The target was a NUDIX hydrolase from a Candidatus Aenigmatarchaeota archaeon, with the sequence: MLKRFELHSTVAIVAKHKGKYLLVKRANKPFKGYWAVPGGHIDPGESAYEAAVREAKEEVGNGLQLEKRPAFSFVHDVYIAHRHHCLVFMAKVKDRGKIRAGSDAARLGFFTINQMRRMNLTDYTLLIINKLLENKL

The starting binder was a 115-residue nanobody (VHH), with the sequence: QVQLQESGGGLVQPGGSLRLSCAASGSIADFQYMGWYRQPPGKQREWVATINRNGDTNYADSVKGRFAISRDNAKNTVYLQMNDLKPEDTAVYYCNALDLRSHSWGQGTQVTVSS

Here is the predicted structure of the unmutated complex.
């Protein structure tokens, strides 16, 4: 019997502000205590954009304005038994005062690339930032 | 970009052991993740093991307790000790390294577990 390939669709949000990237510190496993771009799975019946808006609101509040189309997408292996197709949305900081950690994130912050080099980042966040830097976005 | 070269693959009987090495052309100390993936014949590549720069390890359930990943930053090398090998462990094994500015794969080394 052949194993079935499972592809999960996810979104990620990249908010750059004054040369810094918005990251959240994960509160739950896997990767508890690691820093990540905000994001999550696309729920049934959602568009990718709707999922990105929902995940941003849930994790970092109402201070972001997301681009309507993803900047890129990619497929990556994670250490679980299936692949993720991640659509990456760029965002602007519209109202910094409304950016705050949601109830299931330990905290959030804005970090330079140099600061991120010294942080424990999730693998998908490293892949996203690596791709942005490679593409000069 | 760092270059990765795997070695240590070969033919081994069930229950046997092999140690894979992944030599890097440069420093591995700052890579957030290094790891091993494998592609069994006719199947898609699957994750095997990861070690982060803090030394934290994670394993696929299928190899947990039998395989051990480690690294030696002074030698710029990552290892995969594979014990109690089974026919289903037959695959090409790939080394992988990831940080903010680099994402590298090795060329692979064949491991064959057969009577």
């Amino acid at each position: 019997m052949l194993k079935r390939f499972e592809l999960h669709s996810t979104v990620a949000i990249v908010a750059k502000h004054k040369g810094k990237y918005l990251l959240v510190k994960r509160a739950n496993k896997p990767f508890k205590g690691y820093w990540a771009v905000p994001g999550g799975h696309i729920d049934p019946g959602e568009s990718a954009y709707e999922a990105a808006v929902r995940e941003a609101k849930e994790e970092v509040g109402n201070g972001l304005q997301l681009e309507k189309r993803p900047a890129f997408s990619f497929v990556h292996d994670v250490y679980i038994a299936h692949r993720h197709h991640c659509l990456v949305f760029m965002a602007k900081v519209k109202d910094r005062g409304k950016i705050r950690a949601g109830s299931d994130a330990a905290r959030l912050g804005f970090f330079t690339i140099n600061q991120m080099r010294r942080m424990n980042l999730t693998d998908y966040t490293l892949l996203i930032i690596n791709k942005l830097l490679e593409n000069k976005l | 970009q760092v270059q990765l070269q795997e070695s240590g693959g070969g033919l081994v009987q069930p229950g046997g052991s092999l140690r894979l090495s992944c030599a890097a052309s440069g420093s591995i100390a700052d890579f957030q993740y290094m790891g091993w993936y494998r592609q069994p014949p006719g199947k898609q590549r699957e994750w095997v093991a990861t070690i982060n720069r803090n030394g934290d390890t994670n394993y696929a359930d299928s190899v947990k307790g039998r395989f051990a990943i480690s690294r030696d930053n002074a030698k710029n090398t990552v290892y995969l000790q594979m014990n109690d090998l089974k026919p289903e462990d037959t695959a090409v094994y790939y080394c992988n390294a990831l940080d903010l500015r680099s994402h590298s794969w090795g060329q692979g080394t064949q491991v064959t577990v057969s009577s």

Residues are numbered sequentially along each chain, not by an antibody scheme. All structures and binding outcomes described here were computational predictions rather than measurements.

The site centred on target residues 116 to 130, where two helices flanked a loop with exposed backbone. From the binder, Q32 and Y33 in CDR1 hydrogen-bonded to that backbone, CDR2 reached target Y34 and N120, and L98 and L100 in CDR3 lay against the hydrophobic surface around target L126.

The first mutant, L98N, replaced a CDR3 leucine that rested on target L126 and L127. It was predicted to worsen binding greatly and was discarded. No reliable pose emerged, so new contacts could not be assigned, but a polar amide probably made a poor partner for two leucines.

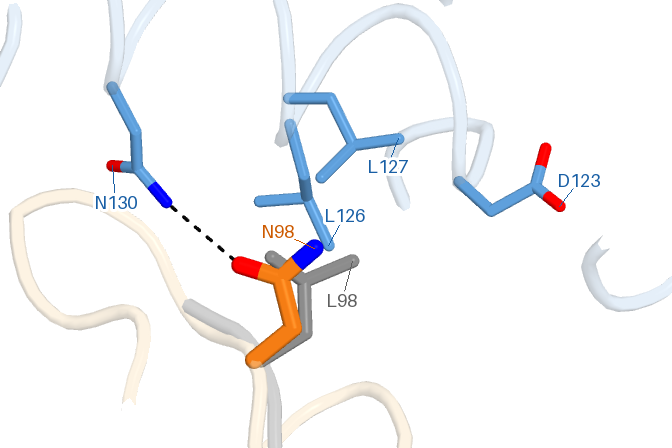
L98N beside target D123, L126, L127 and N130, with the old side chain gray, the new one orange and target residues blue. These views use one predicted model apiece and draw its polar contacts as dashes; a bond that most other predictions lack is treated as absent in the text.

L100Y altered the CDR3 leucine lying among target M116, R117, L121, L126 and I129. Its computed effect on binding was negligible, and the parent sequence, the best design so far, was retained. The tyrosine contacted target I113 and hydrogen-bonded to R117, which may have offset the hydrophobic contacts it gave up.

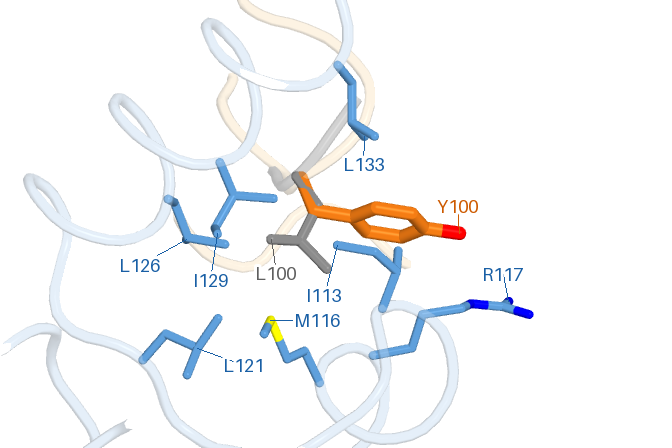
L100Y among target I113, M116, R117, L121, L126 and I129.

D99S/R101T changed two charged CDR3 residues: D99 grazed target L126 and N130, while R101 lay against target R117. This variant was predicted to bind better and became the parent sequence. Both new side chains made only marginal contact. Relief of repulsion between the two arginines was a plausible cause, although neither replacement was tested alone.

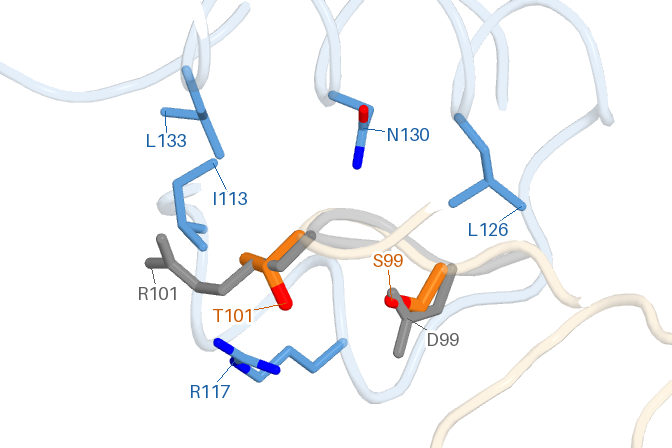
D99S/R101T near target R117, L126, N130 and L133.

Y33L/S99Q replaced the peripheral S99 together with a CDR1 tyrosine that contacted target Y79, T122, D123 and L126 and hydrogen-bonded to the L121 backbone. The pair weakened predicted binding and was rejected. L33 still touched target D123 and L126, and the Q99 backbone bonded to target N130. Loss of the tyrosine's hydrogen bond may have contributed, but the two effects could not be separated.

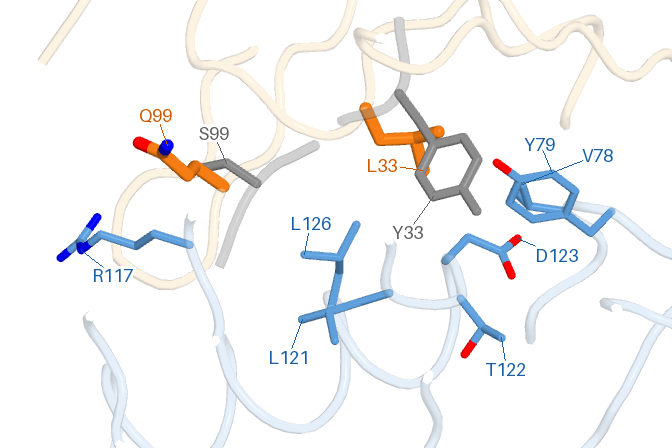
Y33L/S99Q with target Y79, R117, L121, D123 and L126.

Y33D exchanged the same tyrosine, with its packing and backbone bond, on its own. This replacement was expected to worsen binding, so the parent sequence stood. The aspartate only brushed target L126, and its negative charge was probably unwelcome near target D123.

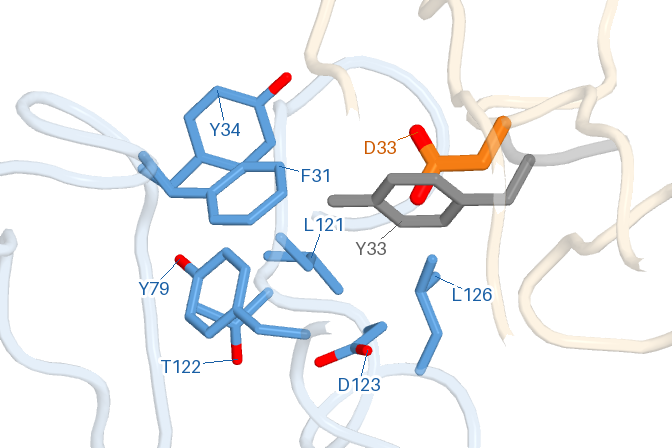
Y33D with target Y79, L121, T122, D123 and L126.

Q32N/Y33N altered that tyrosine along with its neighbour Q32, which touched target N120, L121 and L126 and bonded to the L121 backbone. The prediction was favorable, and both replacements were carried forward. N32 hydrogen-bonded to the backbone of target M116, R117 and M119, while N33 preserved the bond to the target L121 backbone and added one to D123. Both touched target L126. Short, neutral amides, able to donate and accept hydrogen bonds, appeared to suit this exposed backbone, though the gain belonged to the pair.

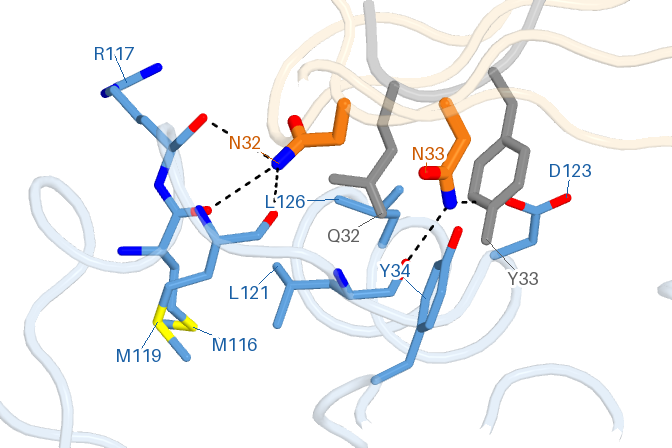
Q32N/Y33N beside target M116, R117, M119, L121, D123 and L126.

S99A removed the hydroxyl from a CDR3 serine that scarcely reached target L126. The variant brought neither gain nor loss in modelled binding and was not kept. A99 bonded to target N130 through its backbone, and the missing hydroxyl seemed to matter little.

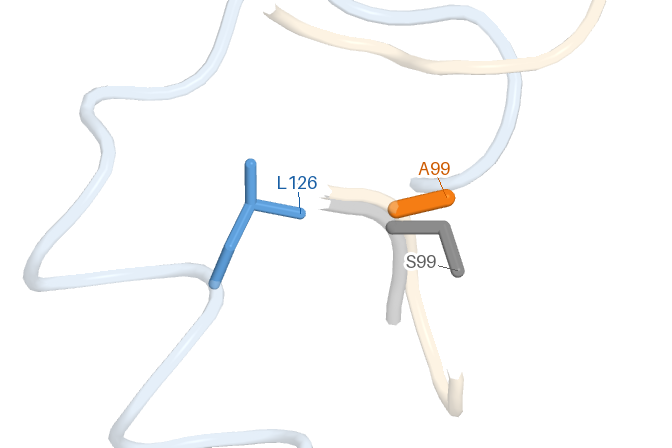
S99A next to target L126.

N52S shortened a CDR2 residue that lay against target Y34 and hydrogen-bonded to both Y34 and N120. The replacement strengthened predicted binding and entered the parent sequence. Serine kept the Y34 packing and the N120 bond, while binder D56 now touched and bonded to target Y34, and binder N54 bonded to target N120. The smaller residue may have let its neighbours settle against the target.

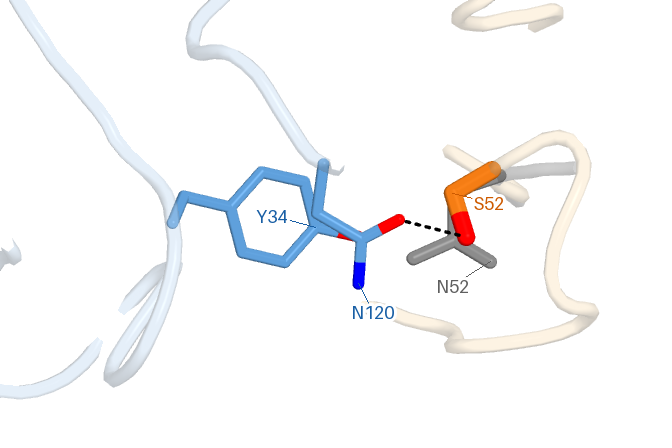
N52S with target Y34 and N120.

L100Y was then examined in this newer background, where the leucine contacted target I113, M116, R117, L126 and I129. Here it was predicted to worsen binding, and leucine stayed. The tyrosine reached target L133 and bonded to R117 but left M116 and L126, and binder N33 also lost its packing against target L126. The bulkier ring, tolerated earlier, perhaps fitted less well beside the remodelled CDR1.

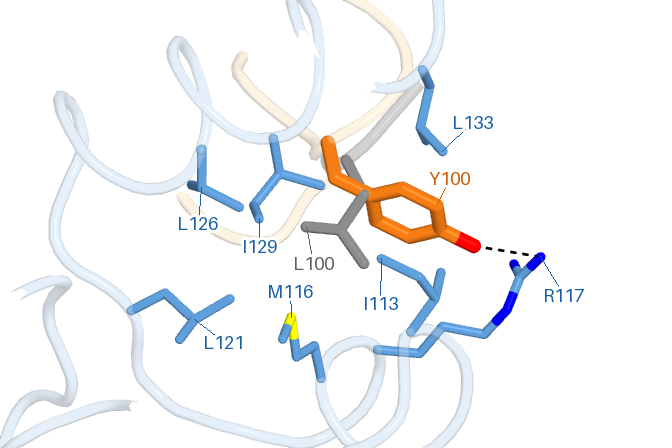
L100Y among target I113, M116, R117, L126, I129 and L133.

N33Y/S102I restored tyrosine in place of the asparagine bonded to target L121 and D123, and changed a CDR3 serine that skimmed target N130. The computed result was strongly unfavorable, and the mutant was set aside. I102 remained peripheral and Y33 recovered its former contacts, but the pose shifted and binder N32 lost its bonds to the backbone of target M116 and R117. This suggested, without isolating the cause, that N32 worked best beside a compact neighbour.

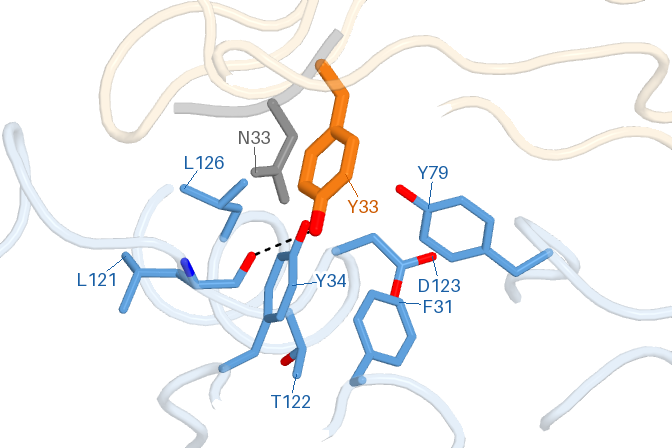
N33Y with target Y79, L121, T122, D123 and L126.

T101S trimmed a methyl group from a CDR3 residue whose backbone bonded to target N130. The variant was predicted to bind about equally well, and threonine was retained. The bond persisted, as might be expected of a contact made by the main chain.

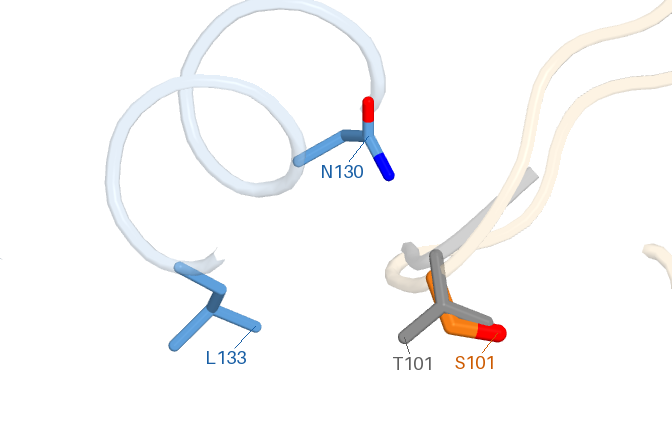
T101S near target N130 and L133.

S102E/H103N changed the CDR3 serine at the fringe of target N130 and the histidine resting on target L127. Together they left modelled binding essentially as it was, and neither was adopted. E102 and N103 made only glancing contact with those residues, implying that this end of the loop contributed little.

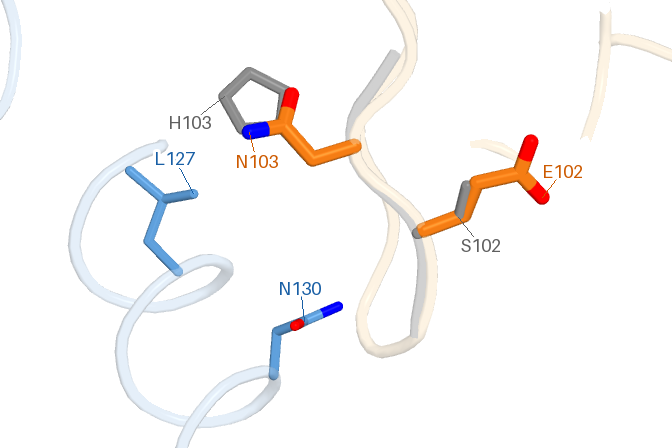
S102E/H103N near target L127 and N130.

L98P placed proline where leucine lay against target D123, L126 and L127. It was expected to worsen binding and was not pursued. Proline kept the first two contacts but no longer reached L127, and it may also have constrained the CDR3 backbone.

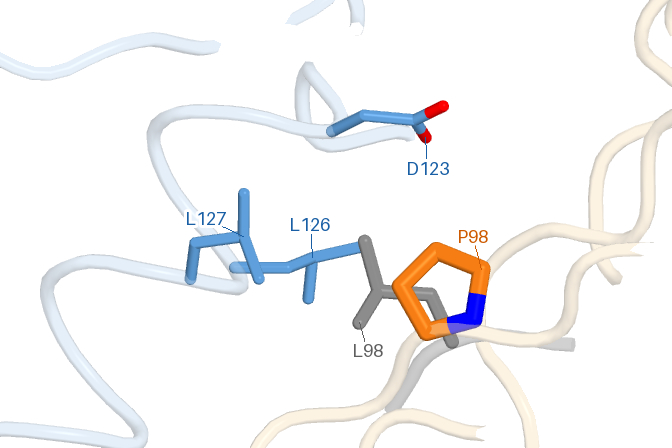
L98P beside target D123, L126 and L127.

N32E/T101L replaced the asparagine bonded to the backbone of target M116, R117 and M119, and the threonine whose main chain bonded to target N130. The predicted effect was highly unfavorable, leaving the parent sequence unchanged. All those bonds disappeared: E32 retained only its contact with target L126, and L101 hardly met the target. The lost bonds offered a likely explanation, though the share of each replacement was unknown.

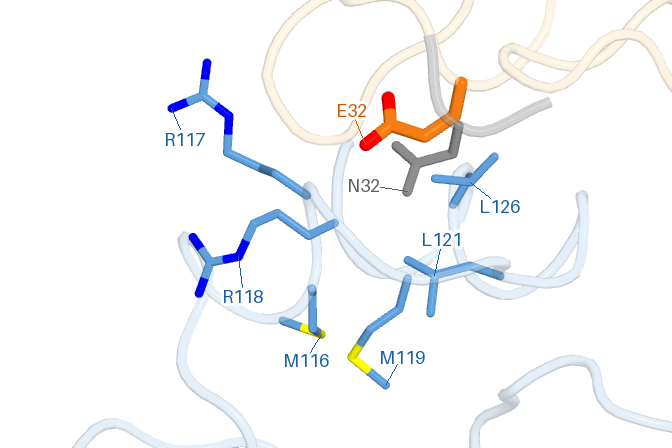
N32E with target M116, R117, R118, M119, L121 and L126.

N33S/N58D altered two asparagines. N33 bonded to target L121 and D123 and touched L126, while N58 in CDR2 lay on target F31 and bonded to its backbone and to target Y34. The variant was predicted to bind far worse and was dropped. S33 kept only the D123 bond and D58 only the F31 packing, and binder D56 lost its bond to target Y34. Hydrogen bonding thus thinned in two regions, either of which could have been responsible.

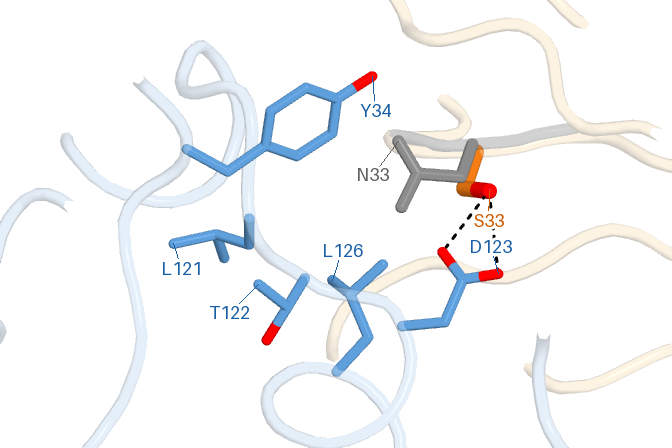
N33S with target Y34, L121, T122, D123 and L126.

L100G removed the side chain nestled among target I113, M116, R117, L126 and I129. It greatly weakened predicted binding and was rejected. Glycine merely grazed target L127 and N130, and in a shifted pose the binder's own F31 met target M116, R117 and L121, while binder N32 lost its bonds to the target backbone. The leucine therefore appeared to anchor the binder's orientation.

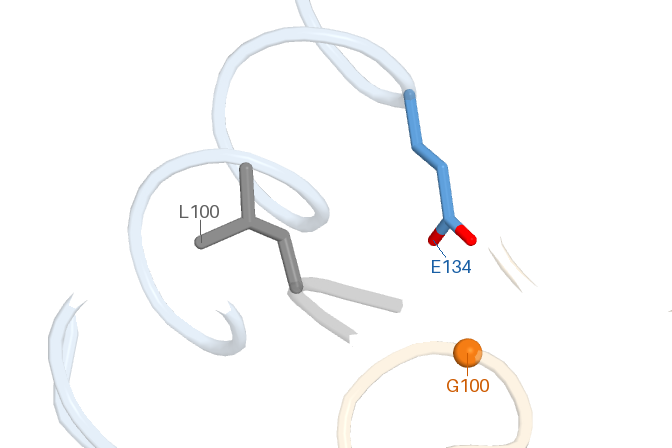
L100G, with the old binder laid onto the new pose and target E134 drawn.

The best design overall carried Q32N/Y33N/N52S/D99S/R101T. It was predicted to bind far better than the starting nanobody, through a confidently modelled interface, and had the sequence: QVQLQESGGGLVQPGGSLRLSCAASGSIADFNNMGWYRQPPGKQREWVATISRNGDTNYADSVKGRFAISRDNAKNTVYLQMNDLKPEDTAVYYCNALSLTSHSWGQGTQVTVSS

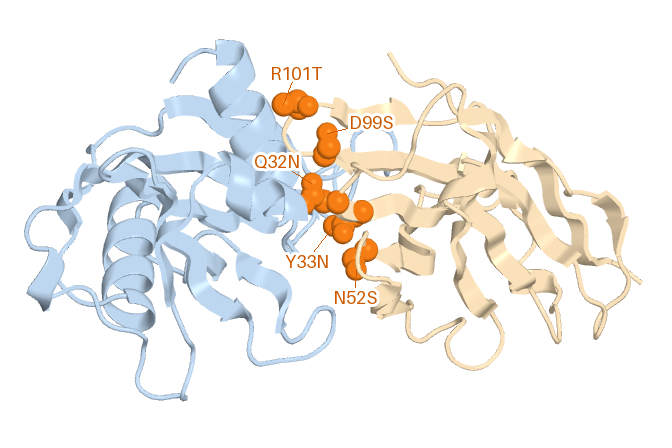
The whole final complex, with the target pale blue, the binder pale orange and side chains that differ from the start as orange spheres.

Taken together, the predictions favored a hydrophobic anchor bordered by short polar side chains. Leucines at binder positions 98 and 100 best covered the surface around target L126, and paired asparagines at binder positions 32 and 33 engaged the target backbone from M116 to L121, along with D123. In CDR2, serine was preferred at 52, with N54, D56 and N58 completing the contacts to target N120, Y34 and F31. Binder positions 99 and 101 to 103 tolerated modest changes, although small neutral residues at 99 and 101 were jointly favored over the original charged pair, which put an arginine beside target R117. The predictions argued against asparagine or proline at 98, glycine at 100, tyrosine at 100 in the refined interface, and aspartate at 33, and every mutant that disturbed the established asparagine pair, always alongside another replacement, fared far worse.